Client: My target is a Rid family hydrolase from Streptomyces, possibly just one domain of it.

The target sequence is: MRRVPAAVRSHGHLSIAGAVGRRADGTIPDDVEEQTEIAIVLIAEILRLEGFDLSALVDVTSYHVDIHRHLPGSSKIKARLINPLPPTWSLIGVSGLVNPGPLVEIRATAAYPDAA

My starting binder, a 69-residue minibinder, is: QFVNVNAAGLVALSDLDLLYVAVAVILKARKSGKSLRIIVPLGDDPDKTATIRVEKIGKGKYKRSIEKN

Here is the predicted structure of the unmutated complex.
Amino acid sequence: MRRVPAAVRSHGHLSIAGAVGRRADGTIPDDVEEQTEIAIVLIAEILRLEGFDLSALVDVTSYHVDIHRHLPGSSKIKARLINPLPPTWSLIGVSGLVNPGPLVEIRATAAYPDAA
Amino acid sequence: QFVNVNAAGLVALSDLDLLYVAVAVILKARKSGKSLRIIVPLGDDPDKTATIRVEKIGKGKYKRSIEKN
Repeated sequence: MRRVPAAVRSHGHLSIAGAVGRRADGTIPDDVEEQTEIAIVLIAEILRLEGFDLSALVDVTSYHVDIHRHLPGSSKIKARLINPLPPTWSLIGVSGLVNPGPLVEIRATAAYPDAA
Repeated sequence: QFVNVNAAGLVALSDLDLLYVAVAVILKARKSGKSLRIIVPLGDDPDKTATIRVEKIGKGKYKRSIEKN
């Protein structure tokens, strides 16, 4: 796992490093829905440290292993947690992520309210 | 008020590890409908801990705090 900051603030924006669905004990759920929920809630907690919430997201990219199989589960969780002001969002299929186990990785950018 | 969550097996946590613990407690609170608290060790110093509290403040609404001691 790379040693990078979880988020970097610059020029009115918060850049959030890719989040994966890891449990507190370091294990990775087999269920893509659980992985997606953990990753999004981690992003929400990173945002809260900077005084934001999920509504501050402006741009998101998610990377999906075996996207045709797993995207429906990820999309279900995304729809439940990301509203009512969704960001732009690209969903990209990949052959693998840096570690075995994660089926999804989500990186995002947030902006201060009224700073657009 | 708060139900204590067992921290067994969590040692020498980094700041990112603390966020993953907070996520776990948030998700557990949502499933149980209860306010939850966990006390976890920080780094290698046995005297340093953090307390993560997830308080139910309304229907489906939770407030999280992290306090380092």

Where does it sit?

Consultant: Against a helical stretch of the target, where I38, V41, L42 and L49 form a hydrophobic surface bordered by E37, E45 and R48. Beside it lies a loop carrying the target's V20 and R22. The binder approaches with its first helix and third strand. All structures and binding effects here are computed inferences, not measurements.

Client: Would L27M likely compromise the binder's hold on the target?

Consultant: Yes, the predicted hold weakens. The binder's L27, in the first helix, rests against the target's E37. Methionine also reaches I38, but the pose shifts and the binder's Y20 loses its hydrogen bond to the backbone of the target's V20. That loss may outweigh the added contact. The starting design remains the running best.

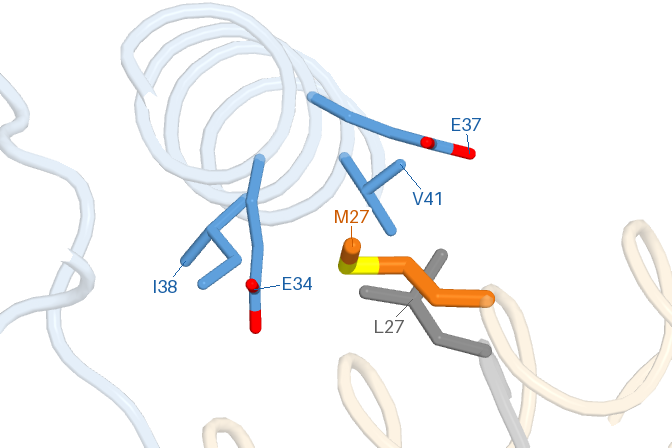
L27M near the target's E37, I38 and V41, with the old side chain gray, the new one orange and target residues blue. The close-ups each come from a single predicted structure, whose polar contacts are dashed; the discussion ignores those that don't recur across predictions.

Client: Determine whether binding rises after L19I.

Consultant: No, it is predicted to fall. The binder's L19 lies against the target's L42 and L49, and with isoleucine no reliable placement emerges. Isoleucine is equally hydrophobic but branches next to the backbone, which may suit this helical position poorly. We keep leucine.

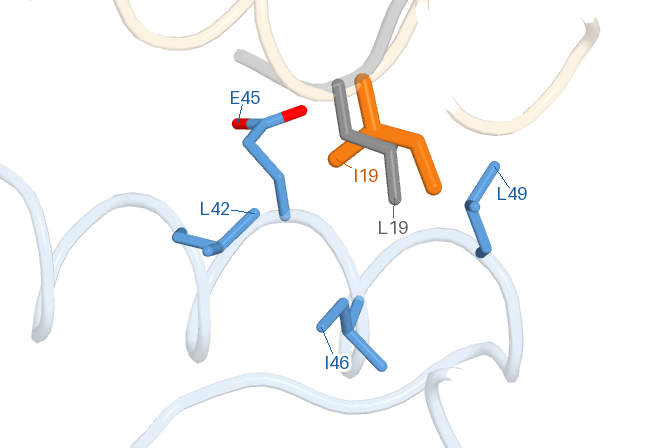
L19I beside the target's L42, E45, I46 and L49.

Client: How does V21M/K63R alter the way the binder recognises the target?

Consultant: Modelled recognition worsens, and the pose becomes uncertain. The binder's V21 only grazes the target's A24, while K63, on the third strand, has no lasting contact. Such sparse contacts do not explain the loss. Neither mutation is kept.

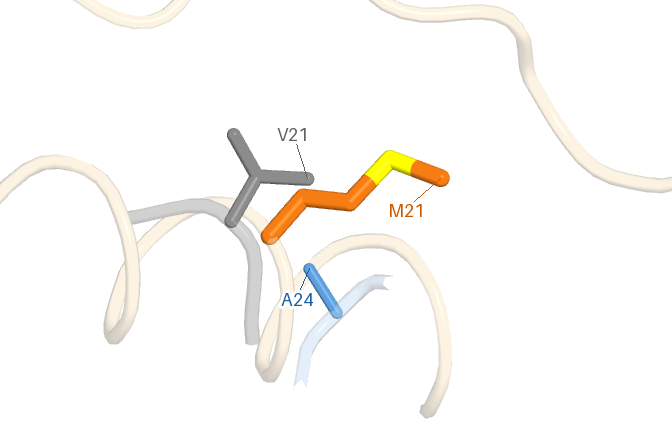
V21M next to the target's A24.

Client: Does L16F reduce binding to the target?

Consultant: No, predicted binding holds about level. The binder's L16 touches the target's L42, whereas phenylalanine meets A6 and A17. The binder's R64 also settles against the target's R48. It looks like an even trade of nonpolar contacts, so the running best keeps leucine.

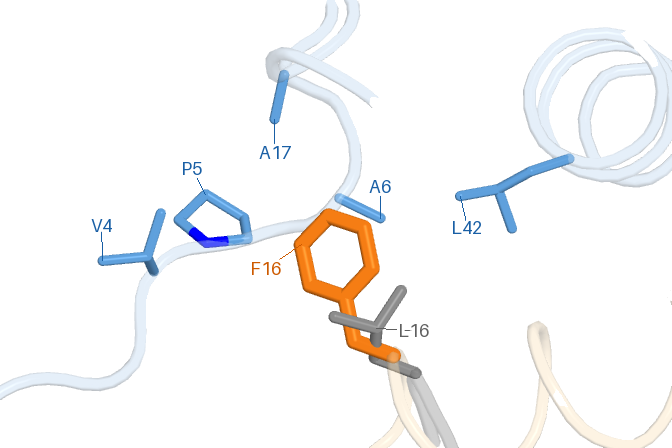
L16F among the target's P5, A6, A17 and L42.

Client: Would Y20L/V23M likely loosen the hold?

Consultant: Yes, severely, with no dependable pose predicted. The binder's Y20 lies against the target's R22, I38 and L42 besides making its backbone hydrogen bond, and V23 nestles among I38, V41 and L42. Leucine's side chain cannot hydrogen-bond, and methionine may crowd the space valine fills. Either could be responsible, and both are dropped.

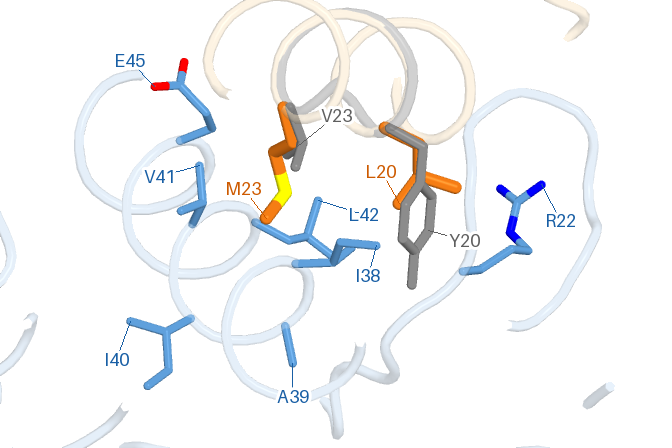
Y20L/V23M laid onto the earlier pose, by the target's R22, I38, V41 and L42.

Client: Does binding rise after R30A/R64Q?

Consultant: No, it is expected to fall sharply, leaving the placement unresolved. The binder's R30 forms a salt bridge with the target's E37, and R64 one with E45, although they also sit near the like-charged R80 and R48, respectively. Removing both bridges together may cost more than easing the repulsion returns. The running best stands.

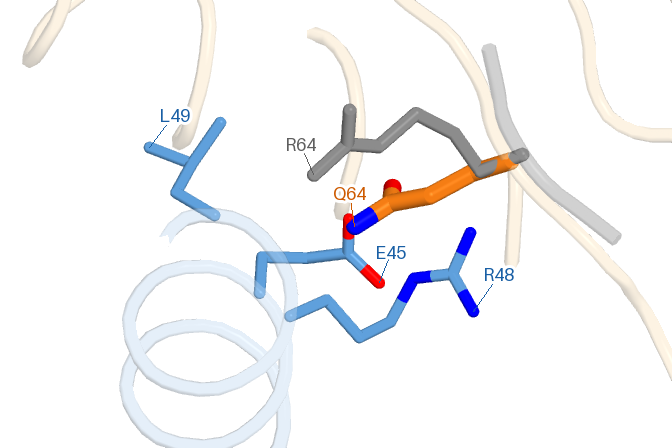
R64Q laid onto the earlier pose, near the target's E45, R48 and L49.

Client: How does Q1D alter recognition?

Consultant: Predicted recognition improves. This is the binder's first residue, in a loop, and neither glutamine nor aspartate stays in touch with the target. The contacts offer no explanation, though an indirect effect of charge is possible. Q1D enters the running best.

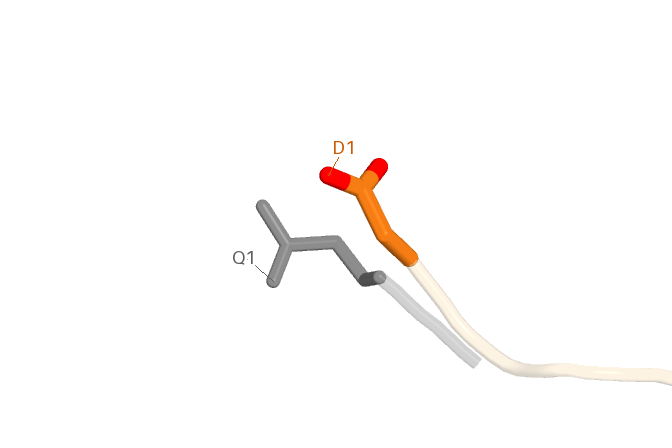
Q1D, with no target residue close enough to draw.

Client: Does S14Q/D15I/G43I/R64Q reduce binding?

Consultant: Yes, greatly in the predictions, and the pose is in doubt. The binder's S14 and D15 only brush the target's R3, and G43 is in a loop without steady contact. Glutamine at 64 cannot keep the salt bridge to the target's E45, while isoleucine at 43 might strain the loop. The causes cannot be separated, and none of these mutations stays.

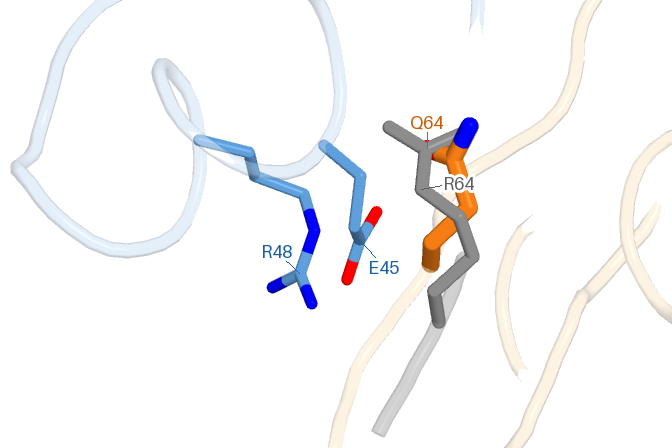
R64Q beside the target's E45 and R48.

Client: Would D17Q/Y20F/V21S/I26V likely compromise the hold?

Consultant: Yes, the modelled hold is far weaker, with no trustworthy placement. The mutations remove the charge that pairs the binder's D17 with the target's R22, and the hydroxyl of Y20. They also make position 21 polar beside the target's A24 and shorten I26, which meets V41 and E45. These losses may add up, and the set is discarded.

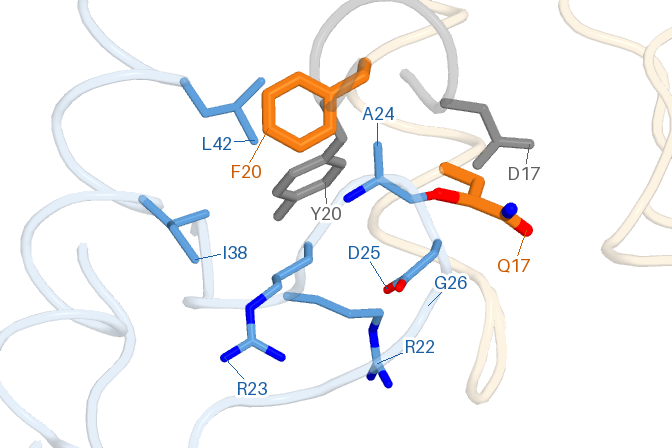
Y20F and D17Q near the target's R22, A24, I38 and L42.

Client: Determine whether binding rises after L10I/L13E.

Consultant: Yes, it is predicted to rise. In a binder loop, isoleucine at 10 keeps leucine's contacts with the target's A24 and D25, while position 13 has no steady partner before or after. The binder's D15 and L19 now reach the target's P5, suggesting the helix seats better. Neither mutation can take sole credit, and both join the running best.

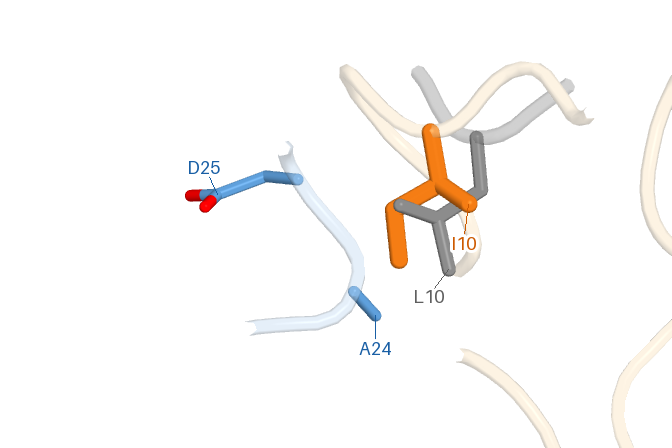
L10I against the target's A24 and D25.

Client: How does L19M alter recognition?

Consultant: Computed recognition is essentially unchanged. Methionine keeps leucine's contacts with the target's P5, L42 and L49 and adds E45 and I46, but the binder's L16 loses touch with L42. Gain and loss may cancel. Methionine, like leucine, is unbranched near the backbone, which could explain why it is tolerated where isoleucine is not. Leucine stays.

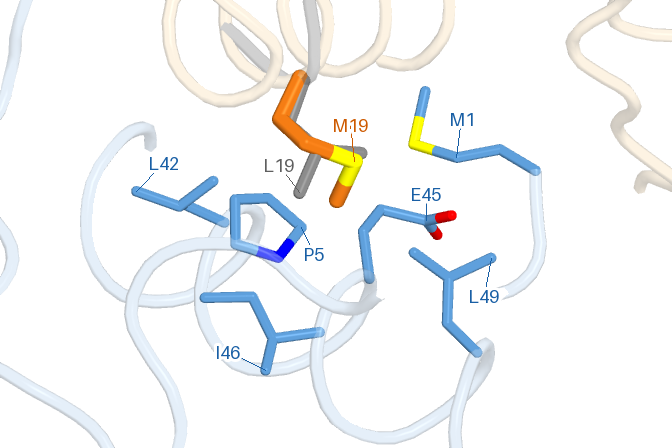
L19M among the target's P5, L42, E45, I46 and L49.

Client: Does L19V/V23Q reduce binding?

Consultant: Yes, predicted binding drops steeply and no settled pose remains. Valine at the binder's position 19 is shorter than leucine and branches early, like isoleucine. Glutamine at 23 would bring a polar amide to the target's hydrophobic I38, V41 and L42. Both are plausible liabilities, and neither is kept.

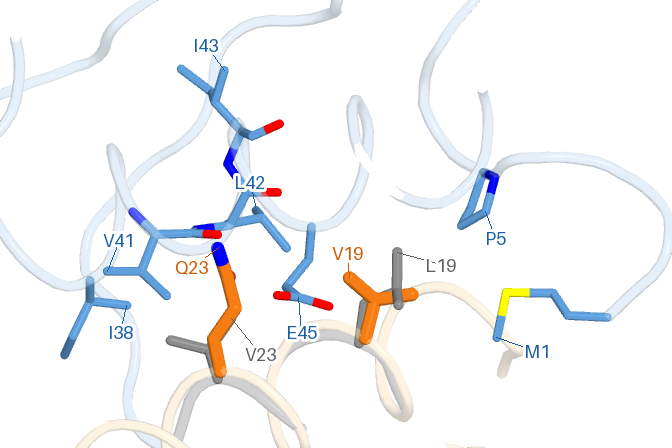
V23Q/L19V laid onto the earlier pose, by the target's P5, I38, V41 and L42.

Client: Would I10V/A24V/R64H/I66P likely compromise the hold?

Consultant: Yes, the expected hold is much weaker. Valine at the binder's position 10 keeps the target's A24 but loses D25, while valine at 24 meets the target's R23 and A24. Histidine at 64 trades the E45 salt bridge for hydrogen bonds to E45 and R48. Proline at 66 loses a faint contact with the target's M1 and may distort the strand. Meanwhile the binder's D15 and L19 leave P5, and L16 leaves L42, suggesting a less well seated helix. The running best is unchanged.

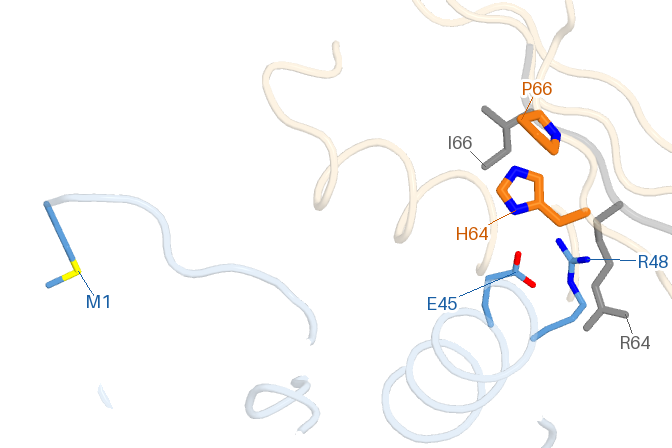
R64H and I66P near the target's M1, E45 and R48.

Client: Does binding rise after D15E/D17Q/L18I/V23Y?

Consultant: No, it falls heavily in the predictions, with the placement unclear. The binder's D15 touches the target's M1 and P5, and L18 has no regular partner. Glutamine at 17 forfeits the R22 salt bridge, and tyrosine may be too bulky for valine's place among I38, V41 and L42. No single culprit is isolated, and all are dropped.

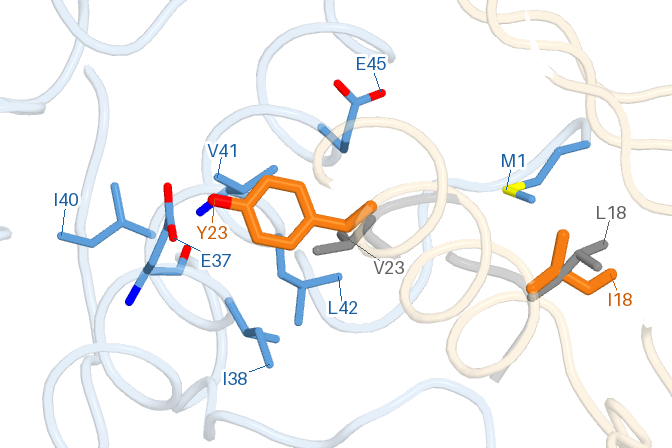
V23Y and L18I laid onto the earlier pose, near the target's I38, V41 and L42.

Client: How does I10P/D15Q/L16H/D17L alter recognition?

Consultant: Modelled recognition becomes far worse, without a credible pose. Proline constrains the binder loop that meets the target's A24 and D25, and glutamine removes a charge near P5. Histidine puts a polar ring where leucine touches the target's L42, and leucine at 17 cannot pair with R22. Any of these could contribute, and none is retained.

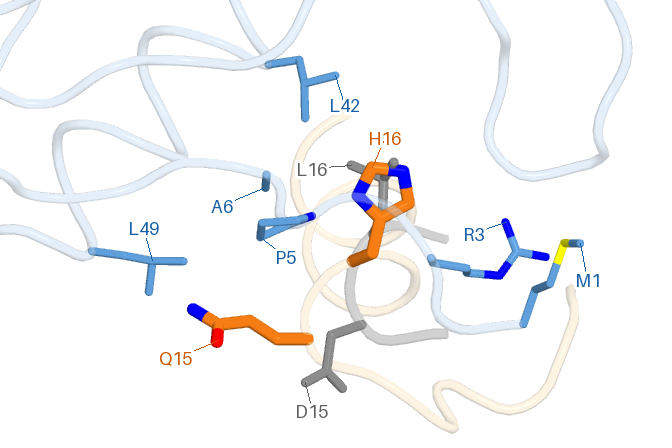
L16H and D15Q near the target's M1, P5, A6 and L42.

Client: Does G33K/I39T/K63R/R64E reduce binding?

Consultant: No, it increases predicted binding. The binder's positions 33, 39 and 63 have no steady target contact before or after. At 64, arginine pairs with the target's E45 but sits near the positive R48. Glutamate reverses that, bridging to R48 while lying near the negative E45. The binder's I26 also loses contact with E45. R48 may be the better partner, but the charge reversal is not tested alone. All four mutations enter the running best.

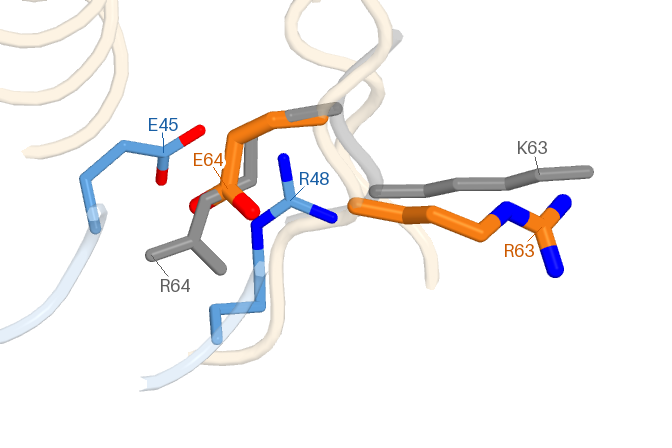
R64E and K63R by the target's E45 and R48.

Client: Would L16M/D17Y/Y20W/R30K likely compromise the hold?

Consultant: Yes, the predicted hold weakens greatly. Methionine at the binder's position 16 still meets the target's L42, but tyrosine at 17 only leans on R22, without a salt bridge. Tryptophan at 20 keeps the backbone hydrogen bond yet loses I38. R30, by now just skimming the target's V41, becomes a lysine with no steady contact. The binder's I10 also loses D25, and L19 loses L49, so the larger rings may disturb the fit. The running best stands.

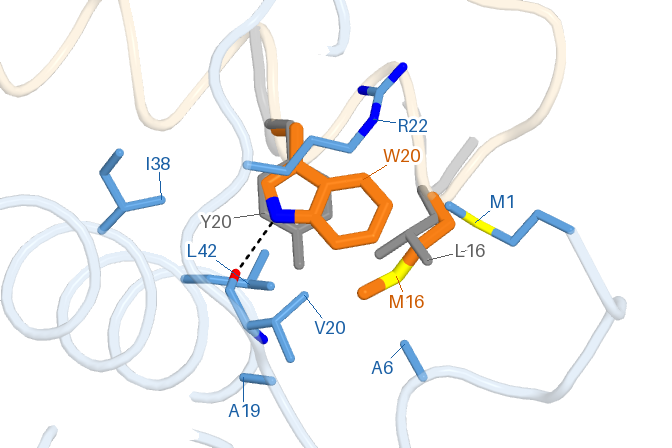
Y20W and L16M near the target's V20, R22, I38 and L42.

Client: Determine whether binding rises after I10L/Y20W.

Consultant: No, it is predicted to fall a long way, and the pose turns unreliable. Leucine at the binder's position 10 contacts the target's A24 and D25 in earlier designs, so suspicion leans toward tryptophan, which may fit poorly between R22 and I38. That remains an inference, and neither mutation is adopted.

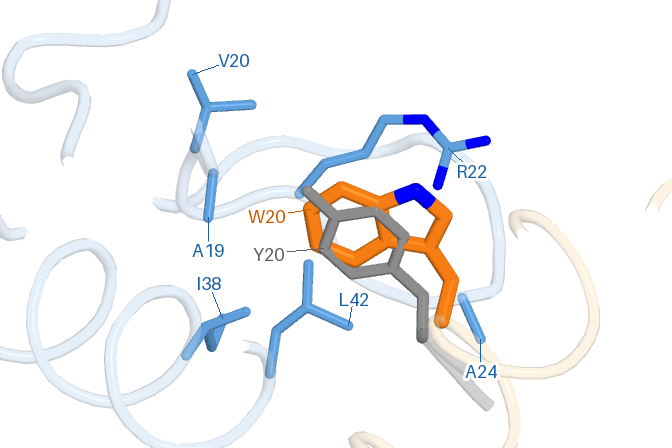
Y20W by the target's V20, R22, I38 and L42.

Client: How does Y20F/V23E alter recognition?

Consultant: Computed recognition worsens drastically, with no convincing placement. Phenylalanine at the binder's position 20 lacks a hydroxyl to offer the backbone of the target's V20. Glutamate at 23 would press a charge against I38, V41 and L42, probably at a high cost in lost water contacts. Both are set aside.

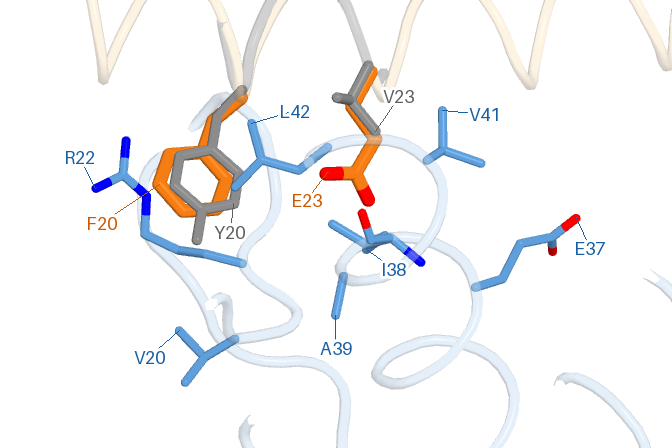
Y20F/V23E laid onto the earlier pose, near the target's V20, I38, V41 and L42.

Client: Which design is best overall?

Consultant: The one carrying Q1D/L10I/L13E/G33K/I39T/K63R/R64E. Its predicted binding is far better than the starting design's, and its interface is modelled with confidence.

Its sequence is: DFVNVNAAGIVAESDLDLLYVAVAVILKARKSKKSLRITVPLGDDPDKTATIRVEKIGKGKYRESIEKN

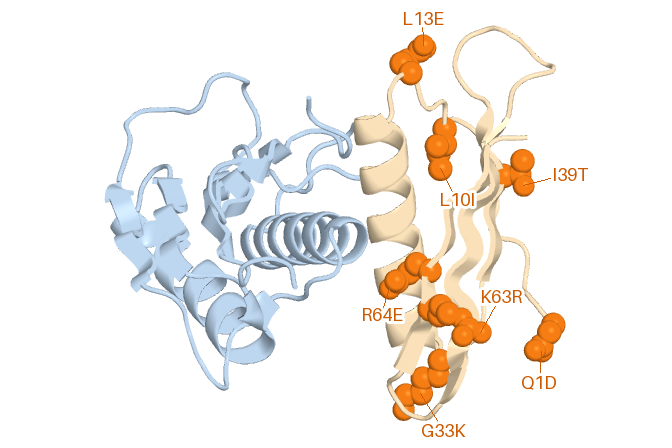
The final complex, with the target pale blue, the binder pale orange and side chains that differ from the start as orange spheres.

Client: So what does this target want from a binder?

Consultant: The predictions favor a helix laying well-fitted hydrophobic side chains along the target's I38, V41, L42 and L49. On the binder, that means leucine or phenylalanine at 16, leucine or methionine at 19, compact valine at 23 and leucine at 27. Tyrosine at 20 adds a hydrogen bond to the backbone of the target's V20.

Around that core, they favor aspartate at 17 for the target's R22, isoleucine at 10 for A24 and D25, and glutamate at 64 for R48, though each preference rests on combined mutations.

They disfavor early branching at 19 and methionine at 27. Every candidate that replaces Y20, removes the charge at 17, or puts a larger or polar residue at 23 also fares far worse in the predictions, although always alongside other mutations. Extra contacts alone earn little here, and the best design keeps every residue of its central helix.